The target was the heme ABC exporter ATP-binding protein CcmA from Myxococcota.

Target sequence: MAADFEQVSVKRLVKTYGTTRALRGVSHSFCAGEITHLEGENGSGKSTLLRLMALLGRPTSGEIYFGDEPASEPQRFRAQIGYSGHEPMVYPDLSARENLDLFARFYGYRDKEERLKRLARLEELLGHGAYLGRPARTYSRGQLQRLSLGRALLHSPRLLLLDEPTNGLDREGLERLGRILDQERARGAIILLVTHDERFASAVCDRRIRIHHGKILDADAAPGP

Starting minibinder: MSEKLKRMTPLEQLLEVQRNPNYTFEEAVEVVKNSLSVSPDDPDADDIVRYHAQDLYDEFVAR

Folding the sequences together gives this model.
């Protein structure tokens, strides 16, 4: 059954890698229809928080909740999570079309016509070049970023986690990303955005939280309309 | 990885493991590890690989 939740909460979330405490007790709730800018210095725990919320790792202690349900059965929620991180996490020997078709199958789209509709939607959102016929190992960094973003959006997830999606984008790319985020917000997605582009973040985000040395220092709304 | 899988292209390996319930989860892990773009130096690499292998494995089990 598809998960249905209006918020994701993390409670006293701790993550340790050997002797390094990447997260030192993070508690926060992220709500549907809001884009949250997660800011902080490199090494503050931003990427670690996103990875844990994407269920790509296990916290050392603490809890993650999708609505009122703990993340104890992560397979129930994986199809409702879109994640684009520093590593593209794609299959480099496959083309963009082959990658996206494979991921669509993983998300449960077993009907070929439905998969084709999803890919066509992504082409409109991401631009024509997202469906290059060459193996992904031949792509530029920007092309890999677009494919990674396509993977994150393909299944219209309830939770969208984007780590530096603005890197390397020109003005047209930033405007396109902004439109994508507006559409996902309007659809009711819960969106976390890590970006160093303060101008972009101020323009699109509803909330801002700052992480410092693995802890949230403060939280406030992003500049309003 | 089985000798049969080693003779296949990356796409063939992924499809073969997806379609055939006789492959184990650890064989799916091996295919993903050899196919997915993730740095072996990433401290979460094993978790990431296993996450993607579970998606591949659950896909054919659900059939």
């Amino acid at each position: 059954m598809a998960a249905d939740f209006e918020q994701v909460s993390v409670k006293r979330l701790v993550k340790t890698y050997g002797t390094t405490r990447a997260l030192r007790g993070v508690s926060h709730s992220f709500c549907a229809g809001e884009i949250t800018h997660l800011e902080g210095e490199n090494g503050s725990g931003k990427s670690t928080l996103l990875r844990l919320m994407a269920l790509l790792g296990r916290p050392t202690s603490g809890e993650i909740y999708f609505g009122d349900e703990p993340a104890s059965e992560p397979q129930r929620f994986r199809a409702q999570i879109g994640y684009s991180g520093h590593e593209p996490m794609v299959y480099p020997d496959l083309s963009a079309r082959e990658n996206l078709d494979l991921f669509a199958r993983f998300y449960g789209y077993r009907d070929k016509e439905e998969r084709l509709k999803r890919l066509a939607r992504l082409e409109e959102l991401l631009g024509h070049g997202a469906y290059l016929g060459r193996p992904a190992r031949t792509y530029s960094r920007g092309q890999l970023q677009r494919l990674s973003l396509g993977r994150a959006l393909l299944h219209s997830p309830r939770l969208l986690l984007l780590d530096e999606p603005t890197n390397g984008l020109d003005r047209e790319g930033l405007e396109r990303l902004g439109r994508i985020l507006d559409q996902e917000r309007a659809r009711g997605a819960i969106i976390l955005l890590v970006t160093h582009d303060e101008r972009f973040a101020s323009a699109v985000c509803d909330r801002r939280i700052r992480i410092h040395h693995g802890k949230i220092l403060d939280a406030d709304a992003a500049p309003g309309p | 990885m089985s000798e049969k899988l080693k003779r296949m292209t990356p796409l063939e390996q992924l499809l073969e493991v997806q379609r055939n319930p006789n492959y184990t989860f650890e064989e799916a892990v091996e295919v993903v590890k050899n196919s997915l773009s993730v740095s072996p130096d990433d401290p979460d690499a094993d978790d990431i690989v296993r996450y993607h292998a579970q998606d591949l494995y659950d896909e054919f089990v659900a059939r």

All structures and effects on binding here were computed, reflecting a prediction model's judgment of the interface rather than any measurement.

Step 1 applied L11Y+S35P+D44S to the starting binder, and the modelled interface deteriorated sharply. Binder L11 had rested against target L94, and S35 against target Y91, while D44 had hydrogen-bonded to target Y17 and formed a salt bridge with R51. Serine cannot supply that charge, and proline can disrupt a helix. The variant could not be placed reliably, however, and no single edit could be blamed.

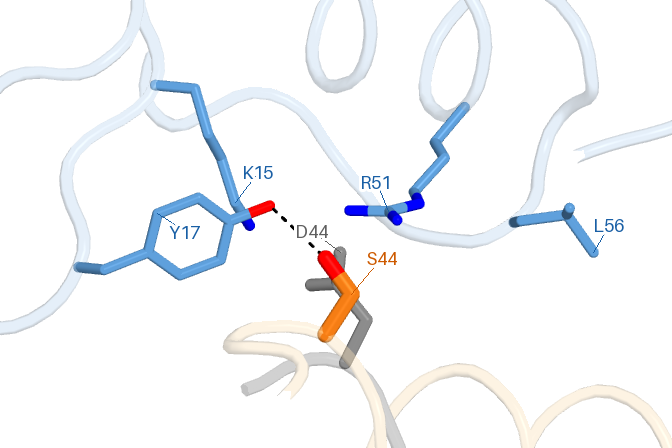
D44S beside target K15, Y17, R51 and L56, with the old side chain in gray, the new one in orange and target residues in blue. These views use one predicted model apiece and draw its polar contacts as dashes; a bond that most other predictions lack is treated as absent in the text.

Step 2, L14Y+Q18E+E59V, was predicted to be harmless but brought no gain, so the starting design remained the current lead. Y14 lost the leucine's packing against target Y91 and L102, and E18 was as peripheral as the glutamine had been. V59 exchanged a salt bridge to target R110 for packing against R105 and F106, while binder F60 picked up target L102. The gains and losses may have cancelled.

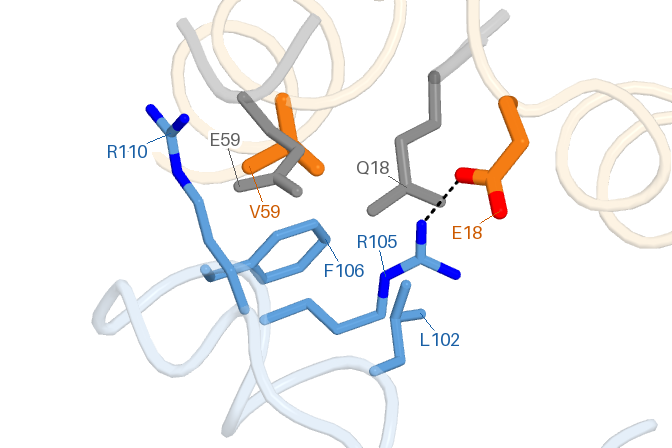
E59V and Q18E with target L102, R105, F106 and R110.

With V38L+I48S in step 3, the design ranked lower and had no dependable binding geometry. Binder V38 had only grazed target E87, but I48, in helix 4, had packed against target M89. Putting a small polar group opposite methionine was a plausible cause, although the loop edit could also have contributed.

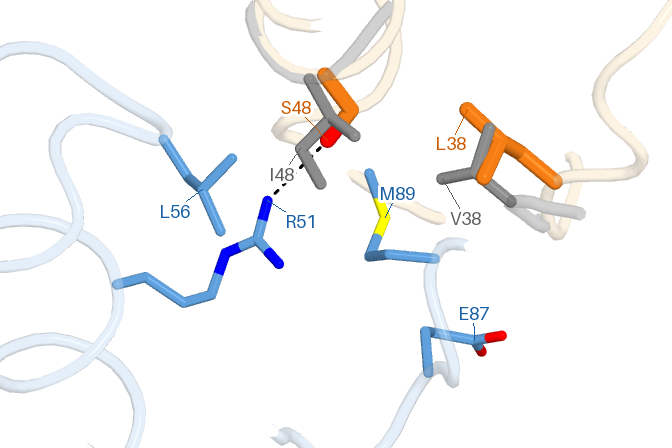
I48S and V38L with target R51, L56, E87 and M89.

L14I, in step 4, left the ranking essentially unchanged and was not kept. From helix 2, isoleucine touched target Y91 and L102 just as leucine had, suggesting that this greasy patch accepted either shape.

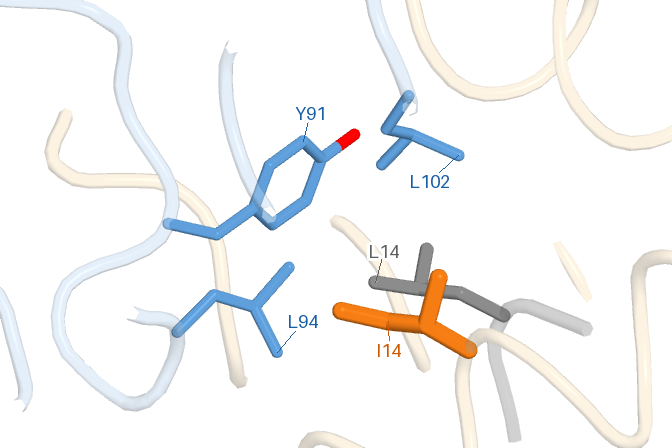
L14I with target Y91, L94 and L102.

The predicted effect of E59Q in step 5 was negative. The neutral amide lost the salt bridge to target R110 and found no lasting partner, and binder Q54 and D55 came away from target R78 and F106. The valine in step 2 had also given up the bridge, but with new packing in return. Losing the charge with nothing to replace it probably loosened this end of helix 4.

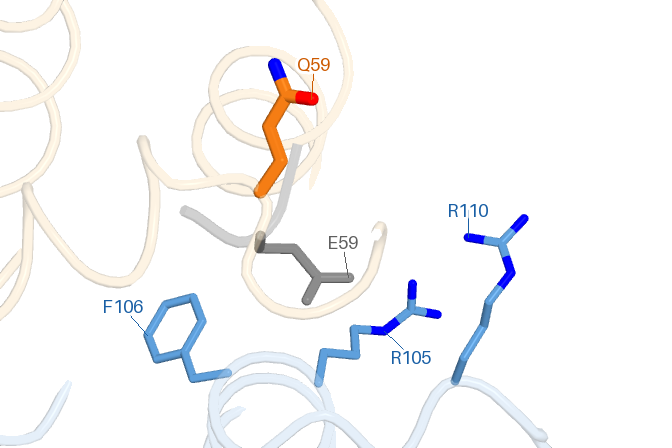
E59Q with target R105, F106 and R110.

Step 6 tried V38E+E59D, which ranked far lower and yielded no trustworthy complex. Aspartate kept the charge at binder position 59 but may have been too short to reach target R110. E38 put an acid where valine had brushed target E87, so repulsion was another possibility.

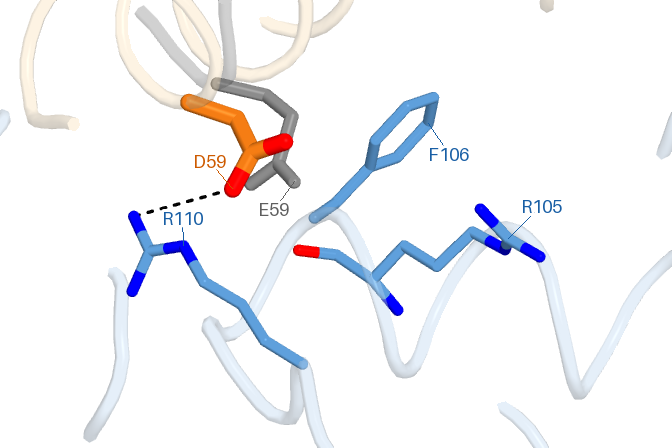
E59D with target R105, F106 and R110.

In step 7, D47E+L56F+E59K was predicted to be harmful. All three sat in helix 4, where D47 had lain against target G57 and paired with R58, binder L56 had packed on target F106, and E59 had paired with R110. Lysine would be expected to repel that arginine, and the other edits added length or bulk. The docking was too uncertain to show which mattered.

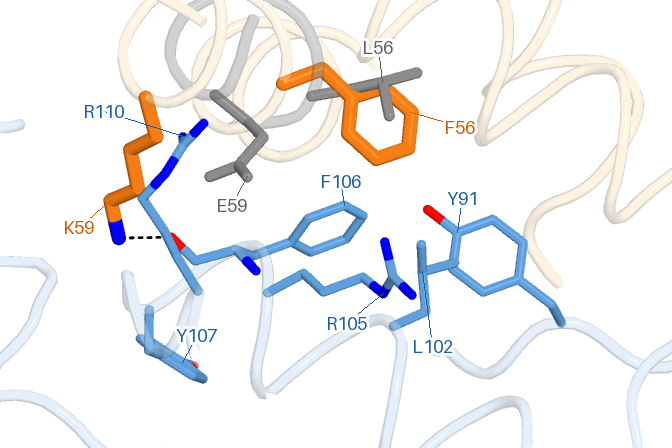
E59K and L56F with target Y91, L102, R105, F106, Y107 and R110.

The modelled interface also deteriorated with D42H+D44S+L56I in step 8, again without a credible placement. Both binder loop aspartates had formed salt bridges with target R51. Removing them together may have cost more than was gained by relieving the repulsion between D42 and target E87. Isoleucine also changed the shape facing target F106, so the cause stayed ambiguous.

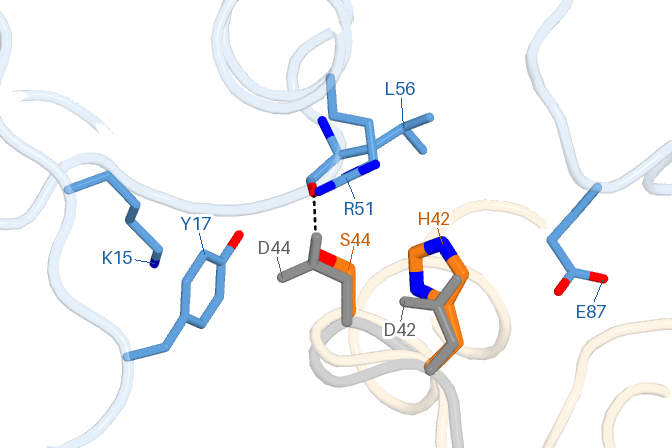
D44S and D42H with target K15, Y17, R51, L56 and E87.

Step 9 introduced T24S+S35T+L36F, and the modelled interface improved greatly, making this the current lead. Binder F36 kept the leucine's contacts with target M89, V90 and Y91 and extended to F103. T35 touched target Y91 as serine had, and position 24 stayed out of contact. Elsewhere, binder L11 and L14 shifted onto target D93 and L94, Y51 gained a backbone hydrogen bond with target R78, and I48 left target M89. A better fill of the hydrophobic patch by phenylalanine was the most natural reading, though that edit was never tested alone.

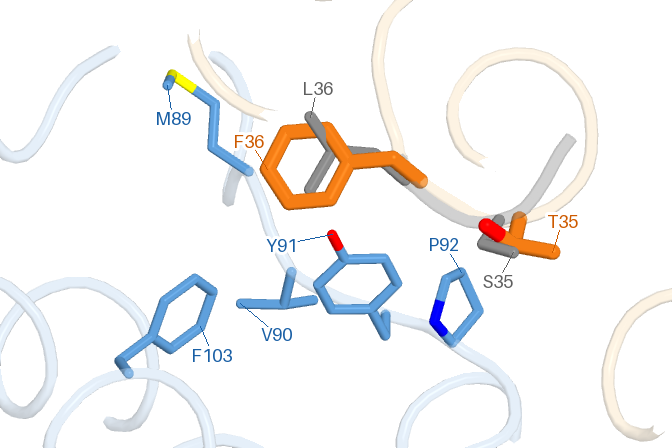
L36F and S35T with target M89, V90, Y91, P92 and F103.

L56Y, made on that background in step 10, had a strongly negative predicted effect. The tyrosine still packed on target F106 and also reached Y91, but binder Y51 lost its backbone hydrogen bond with target R78. The larger, more polar side chain may have unseated helix 4 despite touching more of the target.

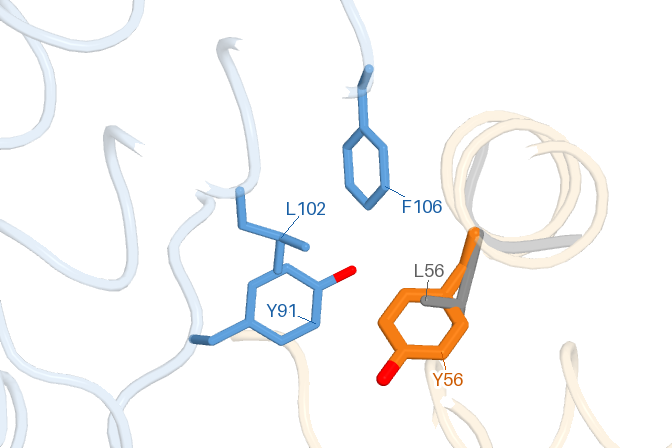
Binder L56Y with target Y91, L102 and F106.

Step 11, L15R, was predicted to be helpful and was carried forward. The leucine in helix 2 had made no consistent target contact, whereas arginine formed a salt bridge with target E98. Binder D42 also moved away from the like charge of target E87, although S39 lost its hydrogen bond to that residue and Q54 lost its packing on target R78. The long, positive side chain apparently turned an idle position into a useful one.

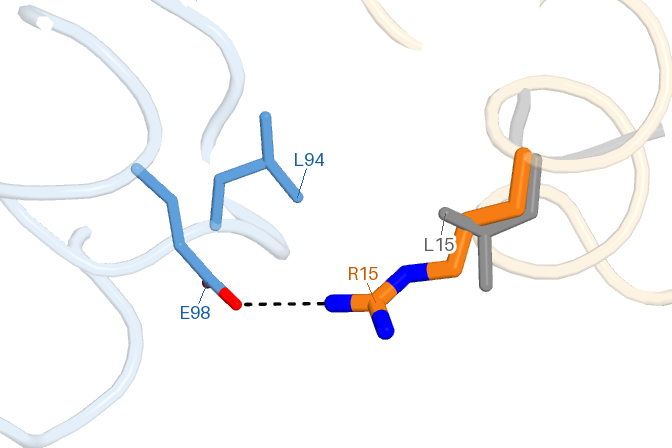
L15R with target L94 and E98.

Q18M made no real difference to the ranking in step 12 and was dropped. Glutamine and methionine both merely skimmed target L102, so the added hydrophobicity probably had little to bury against.

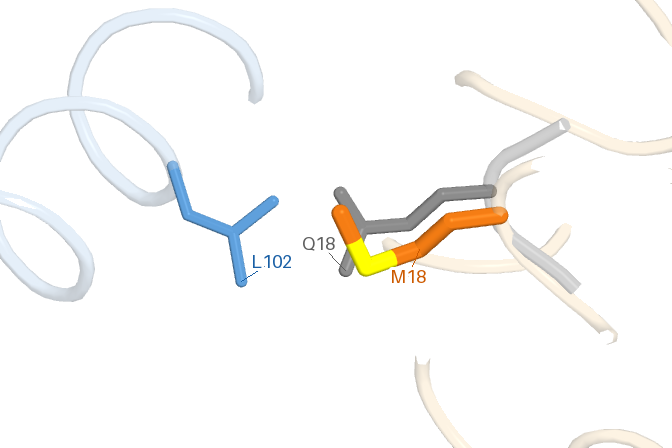
Q18M with target L102.

In step 13, F36W ranked far below the current lead. Tryptophan retained contact with target M89, Y91 and F103 but lost V90. Since both leucine and phenylalanine had reached V90, the double ring was probably too large or the wrong shape to settle into the same spot.

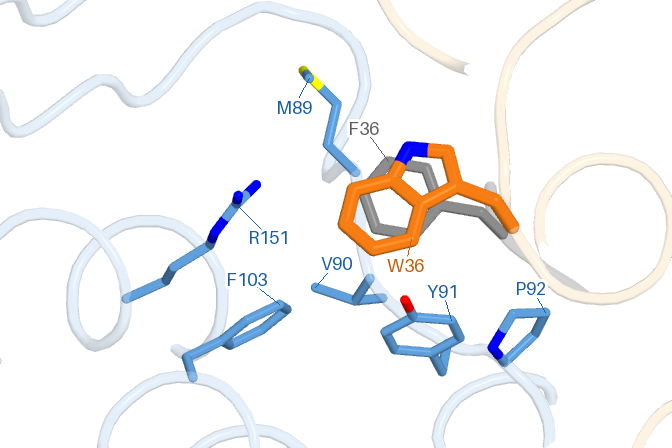
F36W with target M89, V90, Y91, P92, F103 and R151.

S37L, in step 14, was predicted to be harmful. The binder's serine had hydrogen-bonded through its side chain to the backbone of target M89 and V90. Leucine preserved the backbone-to-backbone bond with V90 and packed against target P88, V90 and P92, but it had no hydroxyl. The extra packing apparently could not make up for leaving those backbone groups without their partner.

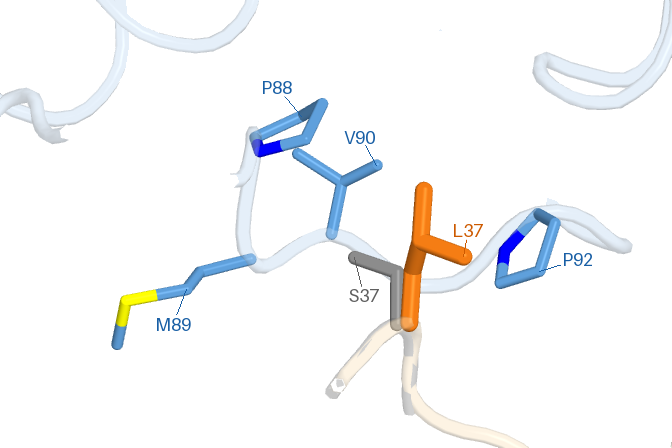
S37L with target P88, M89, V90 and P92.

Step 15 combined T35V+D44N+D55F, and the modelled interface deteriorated badly. V35 still touched target Y91. N44 kept the hydrogen bond to target Y17 but lost both the packing against it and the salt bridge with R51. F55 lay against target R78 and F106, giving up the salt bridge that aspartate had by then formed with R78. Binder Y51 and E59 also lost packing on target L55 and F106. Stripping acids from opposite arginines was the likeliest explanation, though the edits were not separated.

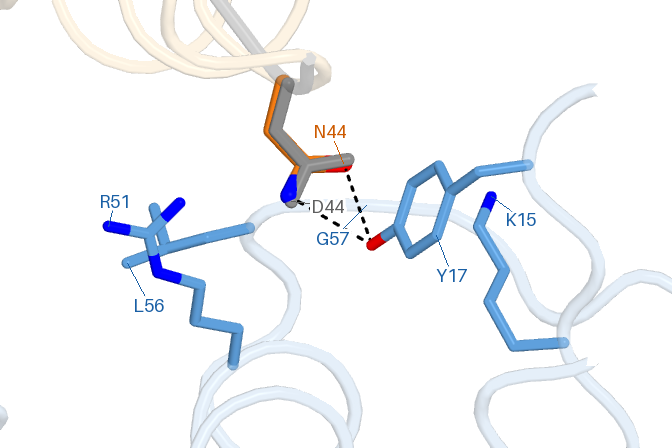
D44N with target K15, Y17, R51, L56 and G57.

For L14K+D47E+H52L in step 16, the predicted effect was strongly negative, and no convincing arrangement emerged. Lysine put a charge where leucine had packed on target Y91 and L94. Glutamate lengthened the acid that had paired with target R58, and L52 replaced a histidine in light contact with target M89, Y91, F103 and R151, among others. Any of these could have been responsible.

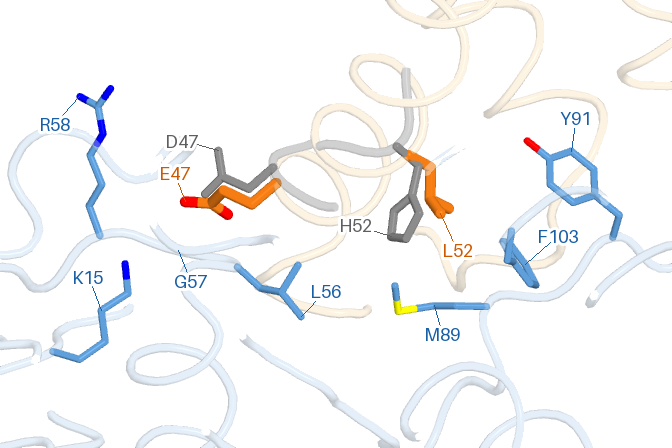
D47E and H52L with target K15, L56, G57, R58, M89, Y91 and F103.

With A28V+A45Y in step 17, the design ranked higher and became the current lead. Neither position, in helices 3 and 4 respectively, made sustained contact with the target before or after. Binder I48 regained its packing on target M89, while F36 lost target F103. The contacts did not really explain the gain, although larger side chains might have adjusted how the binder's helices sat together.

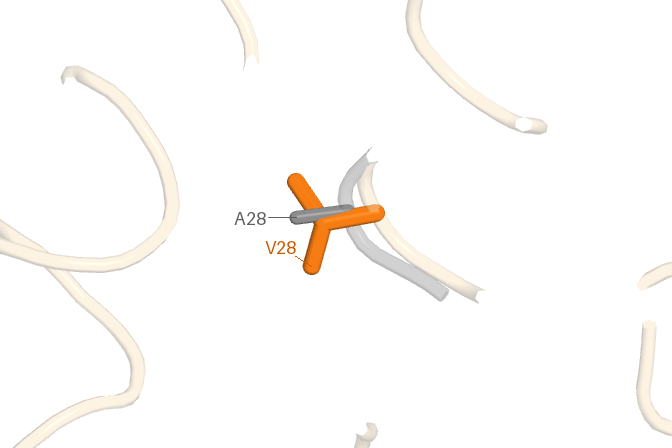
A28V, with no target residue near enough to be drawn.

Step 18, D47V, was predicted to be neutral and was not adopted. Valine gave up the salt bridge to target R58, stayed against G57 and added packing on target L56. Binder D44 gained a salt bridge with target K15 and packed against R51 and G57, while E59 lost its packing on target R105. The new contacts seemed to offset the lost ones.

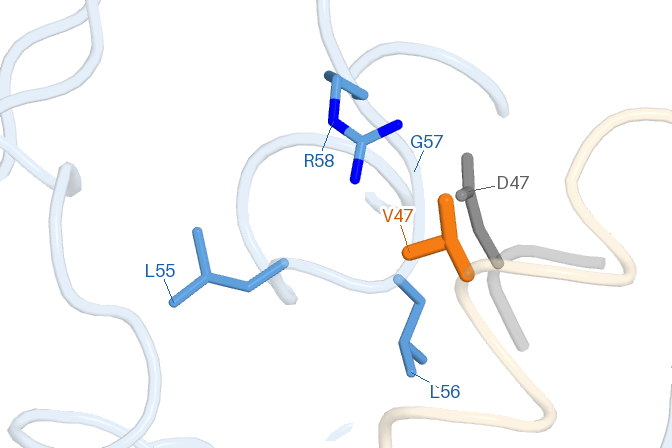
D47V with target L55, L56, G57 and R58.

The best design overall came from step 17 and carried L15R+T24S+A28V+S35T+L36F+A45Y. It ranked far above the starting binder, and its interface was predicted with confidence.

Final sequence: MSEKLKRMTPLEQLREVQRNPNYSFEEVVEVVKNTFSVSPDDPDYDDIVRYHAQDLYDEFVAR

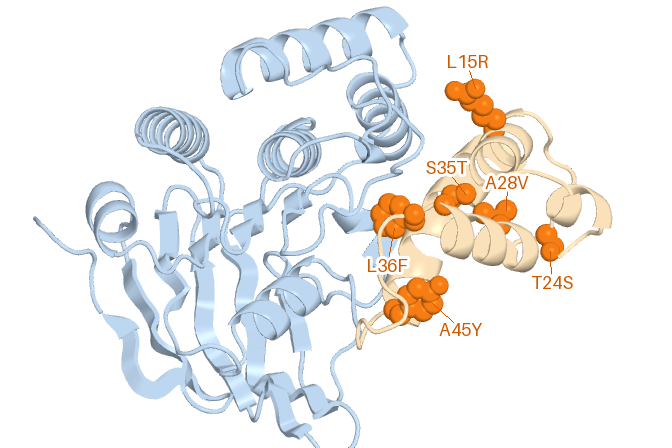
The whole final complex, with the target in pale blue, the binder in pale orange and the side chains that differ from the start as orange spheres.

Taken together, the predictions favored a binder that gripped the target's M89 to L94 loop with both hydrophobic packing and hydrogen bonds. Phenylalanine at binder position 36 covered target M89, V90 and Y91, and serine at 37 bonded to the loop's backbone. Binder T35, I48 and L14 packed around them, and isoleucine had served as well as leucine at 14 on the starting background. Along helix 4, binder Y51 rested on target L55, L56 and R78, H52 hydrogen-bonded to target R151, and binder L56 and F60 met target F106 and L102 respectively.

Around that core, the predictions favored complementary charges. Arginine at binder position 15 paired with target E98, while binder D42 and D44 faced target R51, D55 faced R78, and E59 faced R105 in the final model. Support for the three aspartates came only from their contacts and from combined edits. Valine was tolerated at 47, and at 59 alongside other edits, and in both cases new packing replaced the lost salt bridge.

The clearest things to avoid were oversized aromatics at binder positions 36 and 56 (tryptophan and tyrosine respectively), a leucine in place of the S37 hydroxyl, and a neutral amide at 59 that gave up the charge without adding contact.